# Designing a minibinder for a PhzF family protein

The target is a PhzF family phenazine biosynthesis protein from Bacillales.

Target sequence: MPAYVGQNKWDLLVEVQSEEIVRNLKPDIDSIAQLPVRGVIVTSQSDNSEYDFVSRFFSPAQGLDEDQVTGSAHCCLGPYWKSKLDKSIFIAYQASERGGLLKVEVTENTVKLSGHAVTIFEGT

Starting binder sequence: QRSREAWRLSAAEAADLFRRLFRIRGGGGASAVVRFRIILVRRRDDDDDDRFNEDVVVEATALAV

The two are predicted to dock like this:
């Protein structure tokens, strides 16, 4: 088994079959913290027409049981989904407790990220 | 690609890894089937060569029972 020091820039990307699975998975924080990777990205295509794919991110070794909005993870997710969906511009949703929408634009050499300030307001 | 040749997971090993990462709410009489793919990726940032790297790709089915 390869050994990674927890300070390298490697993550696991885990695709599951549906958004429901992404939203309902329960991370085993202690087990993830013991992995020789920086973090774990979980993703699927979205069932919601408002966005293209959904994600969650866990990096307990970095002190983040679950990150709320992880812009840098979308540098991996963009190219991944471009290869599978044959498109280069995405609306992505990170399904953390806070939630966050990002526009992800993949070009040949770069990934452009545009975040929306997502504020969850209670109704009246 | 420095770790690619050392990282080969069988379907069973990938399923074991998935079960280590996530607690699946199994129970009752129905099996839950989760199809998944695990790859090792390098996250892009401003200080490195920005390339998406896939060193390990495994598809496996895990049962939640």
């Amino acid at each position: 088994m390869p050994a990674y020091v927890g300070q390298n820039k490697w993550d696991l990307l885990v695709e599951v079959q549906s958004e429901e699975i992404v939203r309902n998975l329960k991370p085993d924080i202690d087990s993830i913290a013991q992995l020789p990777v920086r973090g774990v990205i979980v993703t699927s295509q979205s069932d919601n027409s408002e966005y293209d794919f959904v994600s969650r991110f866990f990096s307990p070794a970095q002190g983040l049981d679950e990150d709320q909005v992880t812009g840098s993870a979308h540098c991996c997710l963009g190219p991944y989904w471009k290869s599978k969906l044959d498109k280069s511009i995405f609306i992505a949703y990170q399904a953390s407790e806070r939630g966050g929408l990002l526009k992800v634009e993949v070009t040949e050499n770069t990934v452009k990220l545009s975040g929306h300030a997502v504020t969850i307001f209670e109704g009246t | 690609q420095r770790s690619r040749e050392a990282w080969r997971l069988s379907a069973a090993e990938a399923a074991d890894l998935f079960r280590r990462l996530f607690r699946i709410r199994g129970g009752g009489g129905a099996s839950a089937v989760v199809r998944f793919r695990i790859i090792l990726v390098r996250r892009r940032d401003d200080d490195d060569d920005d390339r998406f790297n896939e060193d390990v790709v495994v598809e496996a089915t895990a049962l939640a029972v």

Every structure and outcome here comes from computer prediction, with nothing measured in an assay.

## The binder's strands and their surroundings

Problem: Is the binder mutation pair p.Val34Pro and p.Leu40Phe favourable for binding?

Solution: It is predicted to be neutral, so the starting sequence remains our working design. Pro34 keeps valine's contact with target Ile21. Phe40 retains target Trp10 and adds Met1, Val5 and Leu12. Meanwhile, binder Leu21 loses target Ile32 and Leu35, so gains and losses may cancel.

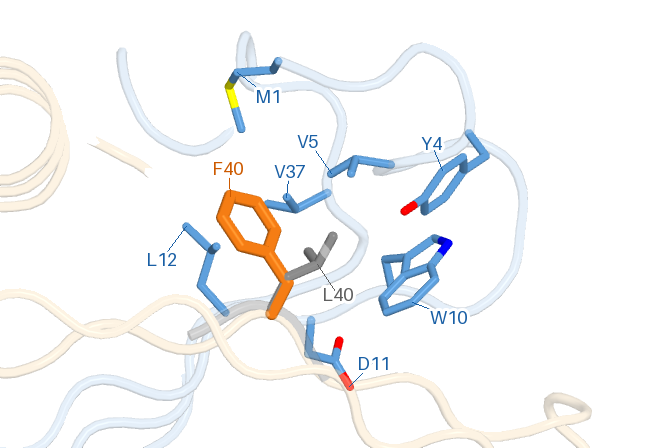
A close-up of p.Leu40Phe near target Met1, Val5, Trp10 and Leu12, with the old side chain gray, the new one orange and target residues blue. Each close-up shows one of several predicted models, with close polar atoms joined by dashes; the description keeps to bonds found in a majority of the models.

Problem: What is the verdict on p.Ala6Val, p.Phe18Ala and p.Arg35Pro: tighter, looser or the same?

Solution: Much looser, by prediction, and the variant cannot be placed reliably. Binder Ala6 has no lasting target contact, but Phe18 rests against target Val14 and Val16, and Arg35 pairs its backbone with target Gln17. Alanine removes the ring, and proline lacks the backbone NH used in strand pairing. Either could contribute.

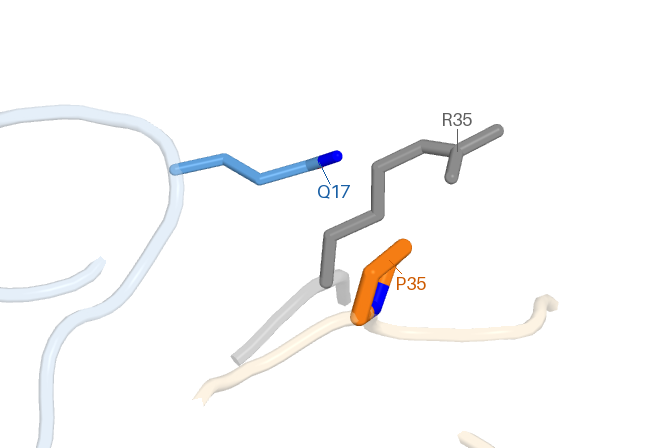
The p.Arg35Pro site with target Gln17.

Problem: Do p.Asp50Ser and p.Glu54Phe weaken binding?

Solution: No, they are predicted to strengthen it, and both enter the working design. Binder loop position 50 only grazes the target before and after. On the second strand, Glu54 has no stable contact, whereas Phe54 lies against target Cys76 and Pro79. Covering this nonpolar helix surface is the likelier source of the gain.

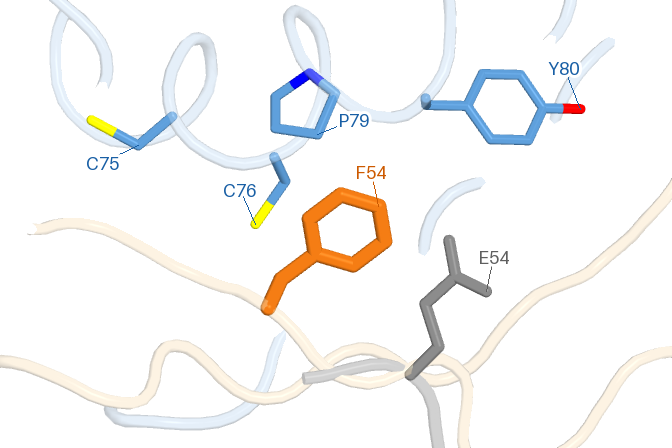
The p.Glu54Phe site with target Cys76, Pro79 and Tyr80, the old binder overlaid on the new pose.

## The second helix and nearby positions

Problem: Would p.Leu21Gln with p.Arg23Gln be a favourable change?

Solution: No, the prediction is strongly unfavourable, with no dependable binding mode. Binder Leu21, ending the second helix, nestles against target Ser31, Ile32 and Leu35, while Arg23 bonds to target Lys26 backbone to backbone. Glutamine could preserve that bond, so I suspect the polar replacement for leucine.

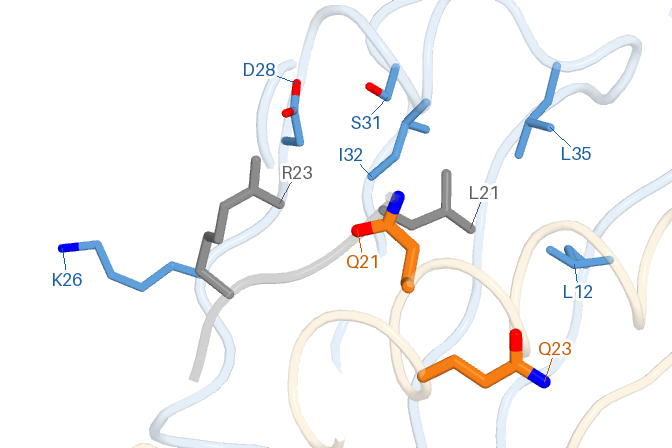
p.Leu21Gln and p.Arg23Gln overlaid on the earlier pose, with target Lys26, Asp28, Ile32 and Leu35.

Problem: Tighter, looser or unchanged with p.Trp7Ile, p.Arg23His and p.Val34Leu?

Solution: Looser, the model says. Binder Ile7 loses tryptophan's contact with target Leu12, and Leu34 trades target Val16 for Gln17 while keeping Ile21. His23 preserves the backbone bond to target Lys26 and adds a hydrogen bond to Asp28, which apparently cannot offset the lost nonpolar contacts.

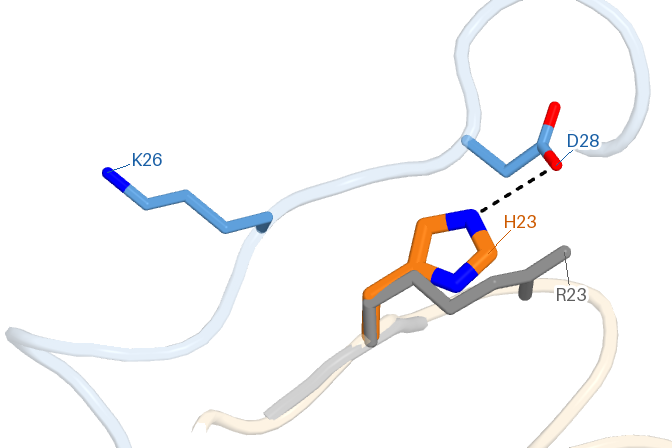
The p.Arg23His site with target Lys26 and Asp28.

Problem: Is binding weakened by p.Leu9Met and p.Ile38Leu?

Solution: No, predicted binding improves, and the working design takes both. Binder position 9 makes no lasting target contact with either residue. On the first strand, Leu38 keeps target Val14 but gives up Leu12, and neighbouring Arg37 settles against target Glu15. These contacts do not really explain the gain.

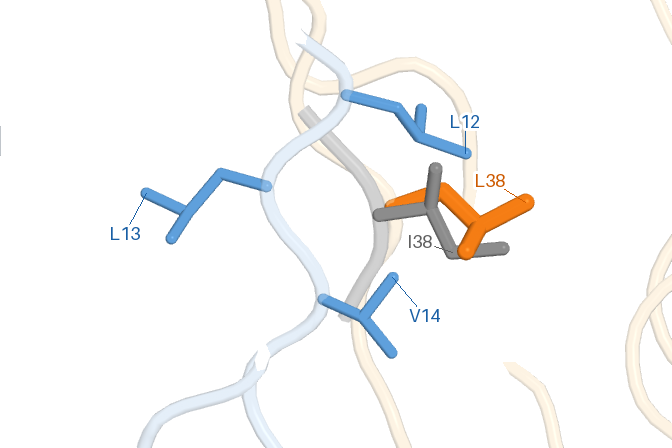
The p.Ile38Leu site with target Leu12, Leu13 and Val14.

Problem: Could you say whether p.Leu21Phe plus p.Val41Ile is favourable?

Solution: It is computed to be very unfavourable, and the docking becomes uncertain. Binder Leu21 fits against target Ile32 and Leu35, and Val41 against target Asp11, Leu13 and Cys76. Both replacements are hydrophobic but larger, so crowding is plausible, particularly from the rigid ring.

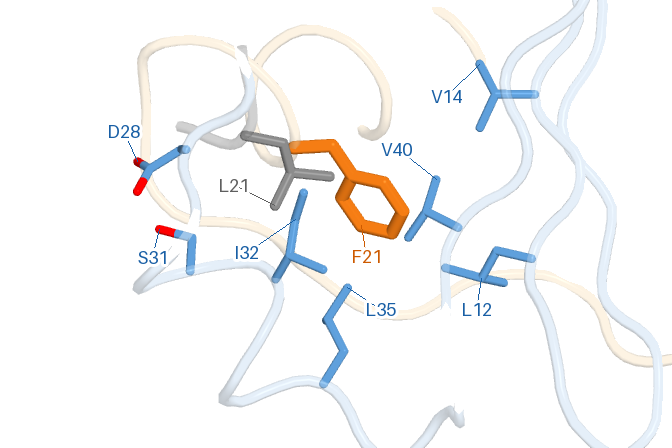
The p.Leu21Phe site with target Asp28, Ser31, Ile32 and Leu35.

Problem: What verdict do p.Phe22Asp and p.Val34Ile get?

Solution: Far looser in the prediction, with no trustworthy complex. Binder Phe22, just past the helix, sits among target Leu25, Pro27, Val42 and Phe58. Burying a charged aspartate there probably costs more than adding a methyl group to binder Val34, which touches target Val16 and Ile21.

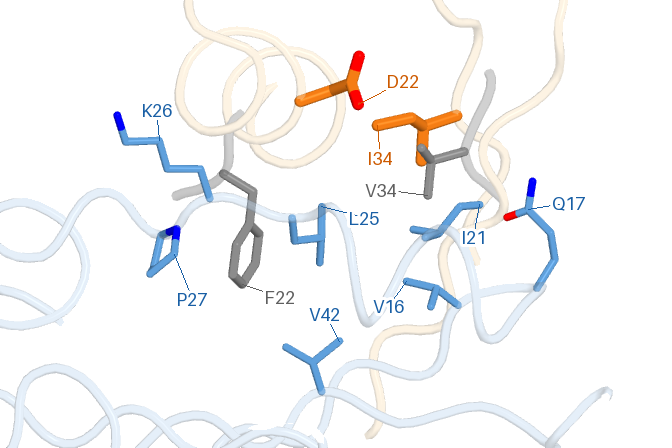
p.Phe22Asp and p.Val34Ile overlaid on the earlier pose, with target Val16, Ile21, Leu25, Pro27 and Val42.

## The hairpin and the loop after the helix

Problem: Do p.Arg42Leu, p.Ser50Asp and p.Phe54Ile weaken binding?

Solution: Yes, the model expects so. Binder Leu42 keeps target Trp10 and adds Lys9, but Asp50 loses serine's hydrogen bond to the target Asn109 backbone. Ile54 merely brushes target Tyr80, where phenylalanine covers Cys76, Pro79 and Tyr80. The variant undoes both earlier gains at once, so it cannot separate them.

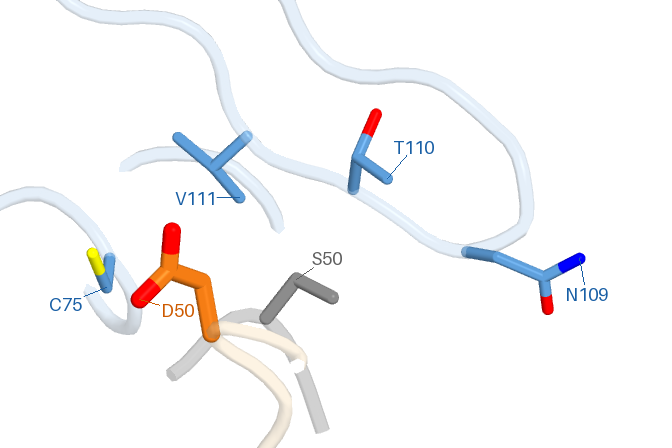
The p.Ser50Asp site with target Cys75, Asn109, Thr110 and Val111.

Problem: Are p.Phe18Ala and p.Phe52Lys favourable together?

Solution: No, they are predicted to be unfavourable. Binder Ala18 gives up the ring's contacts with target Val14 and Leu25. On the second strand, Lys52 touches target Pro79 in place of Cys75 and Cys76. The complex still forms in the model, suggesting that neither ring is indispensable for docking.

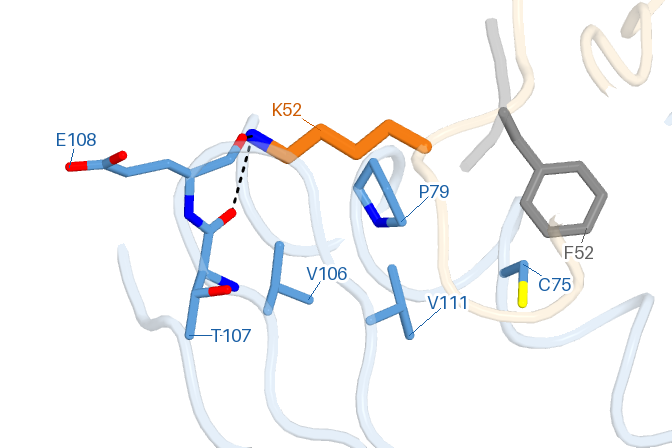
The p.Phe52Lys site with target Cys75, Pro79 and Val111, the old binder overlaid on the new pose.

Problem: Tighter, looser or the same for p.Phe22Lys with p.Arg42Glu?

Solution: Much looser, as modelled, and no convincing arrangement emerges. Binder Arg42 leans on target Trp10, and glutamate both shortens it and reverses its charge. Lysine replaces the Phe22 ring in the target's Leu25, Pro27, Val42 and Phe58 pocket, which seems to welcome neither sign of charge.

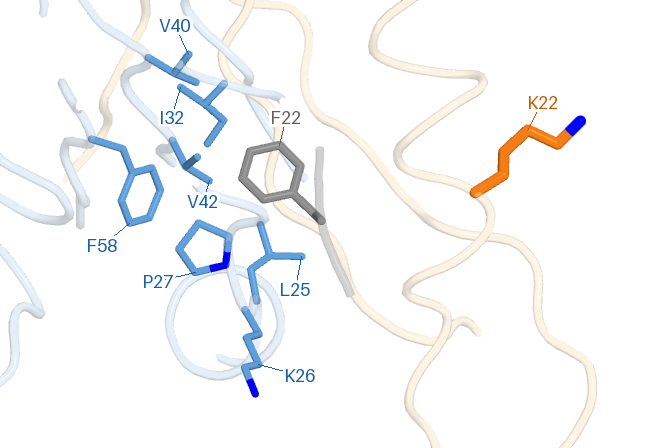
p.Phe22Lys overlaid on the earlier pose, with target Leu25, Pro27, Val42 and Phe58.

Problem: Does p.Ile24Phe with p.Arg42Lys weaken binding?

Solution: Yes, predicted binding drops. Binder Phe24 extends beyond target Leu25 to Ile21 and Asn24, and Lys42 keeps target Trp10. However, binder Arg25 loses its backbone bond to target Asn24, and Val34 loses target Val16. The larger ring may displace its neighbours, though the contacts leave the cause unclear.

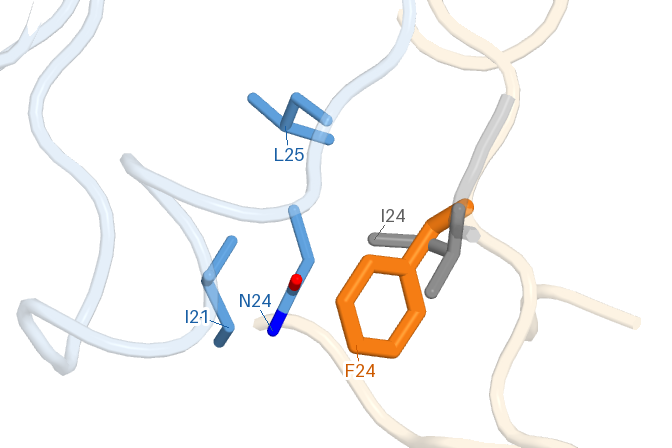
The p.Ile24Phe site with target Ile21, Asn24 and Leu25.

Problem: Would p.Leu17His, p.Phe22Tyr and p.Arg25Trp be favourable?

Solution: No, they are predicted to be highly unfavourable, leaving the binder's position unresolved. Binder Leu17 only skims target Leu35, and Arg25 bonds to target Asn24 through its backbone. Tyr22 would bring a hydroxyl into the nonpolar pocket around target Phe58. That fits the trouble with other polar groups here, but the accompanying mutations could matter too.

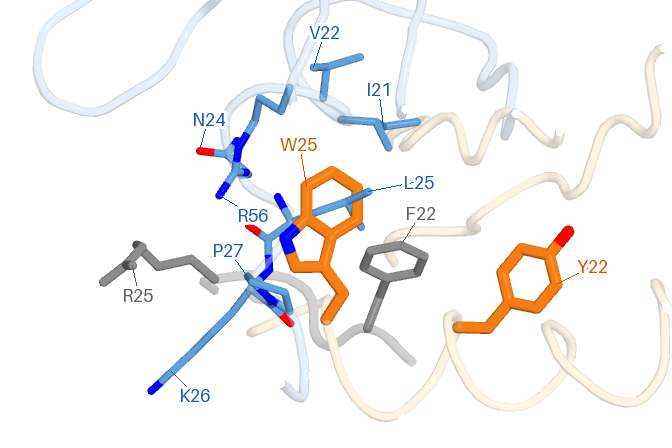
p.Arg25Trp and p.Phe22Tyr overlaid on the earlier pose, with target Asn24, Leu25 and Pro27.

Problem: What is the verdict on p.Ser31Pro, p.Arg43Tyr and p.Val56Ala?

Solution: Tighter, by prediction, and all three join the working design. Binder positions 31 and 56 have no lasting target contact either way. Arg43, ending the first strand, sits near the like-charged target Arg38. Tyr43 keeps the backbone bond to target Lys9, lies against Lys9, Trp10 and Asp11, and hydrogen bonds to Asp11. Less repulsion and closer packing probably help, although Pro31 might also stiffen its loop.

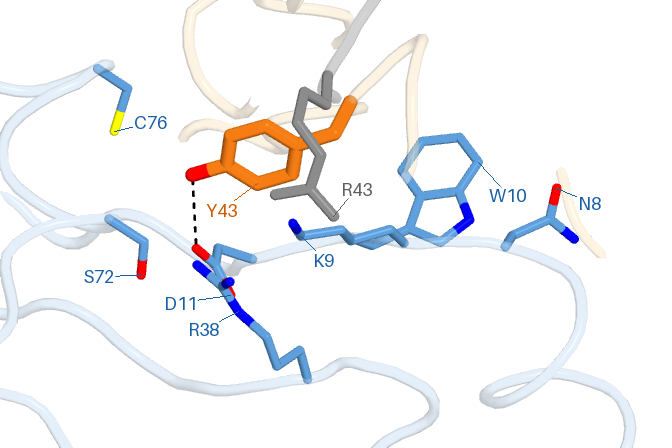
The p.Arg43Tyr site with target Lys9, Trp10, Asp11 and Arg38.

## Around the target's helices

Problem: Do p.Phe52Leu, p.Phe54Leu and p.Asp55Ile weaken binding?

Solution: Yes, according to the model. Binder Leu52 still touches target Cys76 and Pro79, and Ile55 still touches target Trp10. Leu54, however, loses target Cys76 and scarcely reaches Tyr80. As with isoleucine, a smaller hydrophobic side chain seems unable to span the surface that phenylalanine covers.

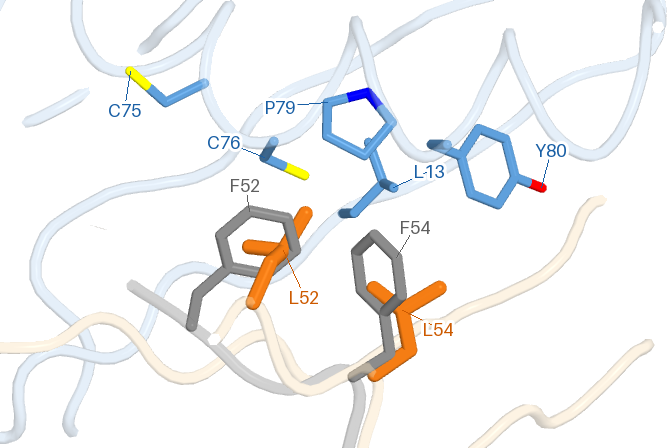
p.Phe52Leu and p.Phe54Leu with target Cys76, Pro79 and Tyr80.

Problem: Is the combination of p.Arg37His, p.Val41Met and p.Phe52Val favourable?

Solution: No, it is predicted to be markedly unfavourable. Binder His37 keeps its backbone pairing but loses arginine's salt bridge to target Glu15 and hydrogen bond to Tyr80. Met41 shifts its side-chain contact from target Asp11 to Leu13, and Val52 exchanges target Cys76 and Pro79 for Cys75. The damage may well be shared.

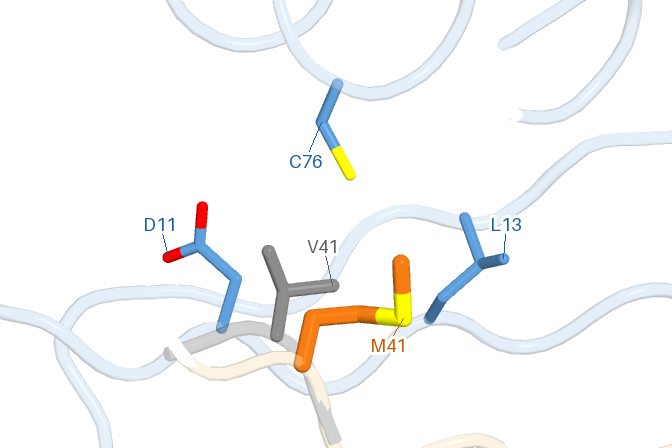
The p.Val41Met site with target Asp11, Leu13 and Cys76.

Problem: Tighter, looser or unchanged with p.Val41Ala and p.Phe52Tyr?

Solution: Far looser, in the model. Binder Ala41 retains the backbone bond to target Asp11 but loses valine's packing against Asp11 and Cys76. Tyr52 gains a hydrogen bond to target Asp11 and swaps Pro79 for Cys75. Further away, binder Ile24 loses its target contacts. A new hydrogen bond seems poor compensation for the lost packing.

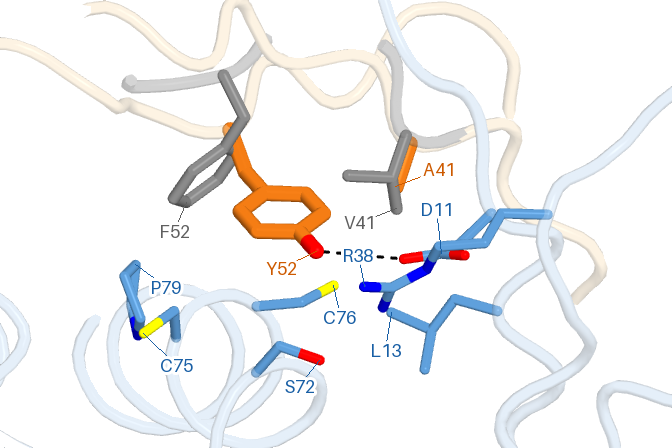
p.Val41Ala and p.Phe52Tyr with target Asp11, Cys75, Cys76 and Pro79.

Problem: Do p.Leu21Lys and p.Ile24Val weaken binding?

Solution: Yes, greatly, by prediction. Binder Lys21 keeps leucine's contacts and even hydrogen bonds to target Ser31, but it brings a charge beside target Ile32 and Leu35. The shorter Val24 keeps target Leu25 while losing Ile21 and Asn24. Partly burying that charge and shrinking the loop's footprint could both hurt.

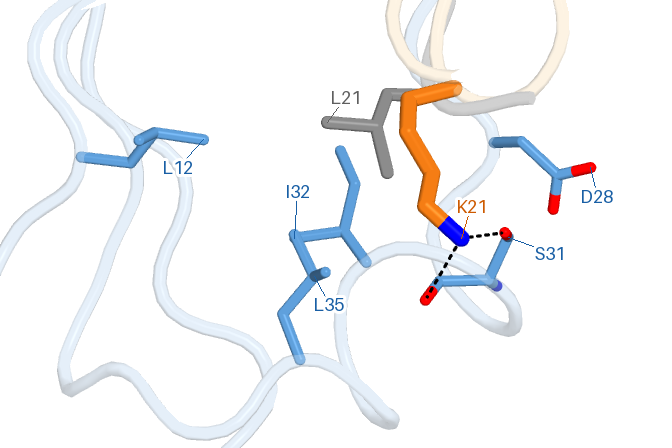
The p.Leu21Lys site with target Asp28, Ser31, Ile32 and Leu35.

Problem: Could you say whether p.Val41Ile with p.Phe54Glu is favourable?

Solution: It is predicted to be unfavourable. Binder Ile41 keeps valine's contacts and adds target Leu13, whereas Glu54 loses target Cys76 and hardly meets Tyr80. Losing the ring is the likelier cause. Since Ile41 docks here, the earlier variant pairing it with Phe21 probably suffered more from Phe21.

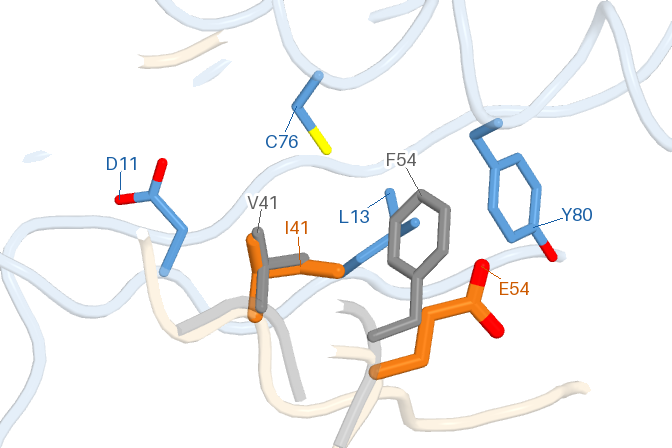
p.Val41Ile and p.Phe54Glu with target Asp11, Leu13, Cys76 and Tyr80.

## What this target wants

The best design carries p.Leu9Met, p.Ser31Pro, p.Ile38Leu, p.Arg43Tyr, p.Asp50Ser, p.Glu54Phe and p.Val56Ala. Its predicted binding is far better than the starting binder's, and its interface is modelled with confidence.

Final binder sequence: QRSREAWRMSAAEAADLFRRLFRIRGGGGAPAVVRFRLILVRYRDDDDDSRFNFDAVVEATALAV

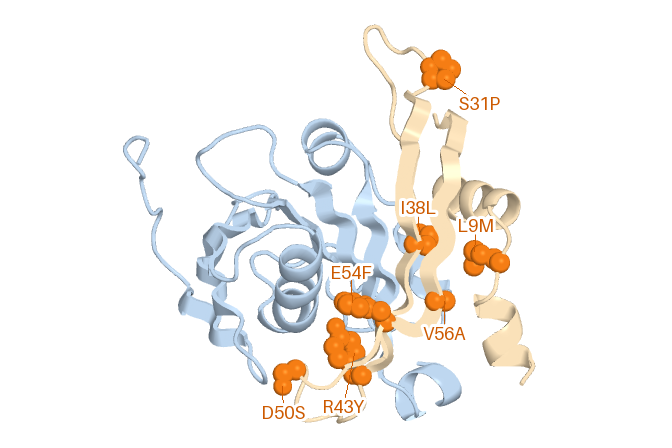
The whole final complex, with the target pale blue, the binder pale orange and side chains that differ from the start as orange spheres.

No variant tests a mutation alone, so preferences at single positions are inferences.

The predictions favor a binder strand that pairs with the target backbone from Lys9 to Gln17, through binder positions 35, 37, 39, 41 and 43. Along it, they favor arginine at 37 to reach target Glu15 and Tyr80, a compact branched residue such as valine at 41, and tyrosine at 43 beside target Asp11.

They also favor well-fitted hydrophobic side chains on either side of that strand. Binder Leu21 meets target Ile32 and Leu35, Phe22 fills the pocket formed by target Leu25, Pro27, Val42 and Phe58, and Ile24 covers target Ile21 and Leu25. Binder Phe18 rests on target Val14, while Phe52 and Phe54 cover target Cys76, Pro79 and Tyr80.

The predictions disfavor polar or charged side chains at binder positions 21 and 22, extra bulk at 21, proline at strand position 35, and smaller replacements for the rings at 18, 52 and 54. They give little reason to trade snug nonpolar packing for an extra hydrogen bond.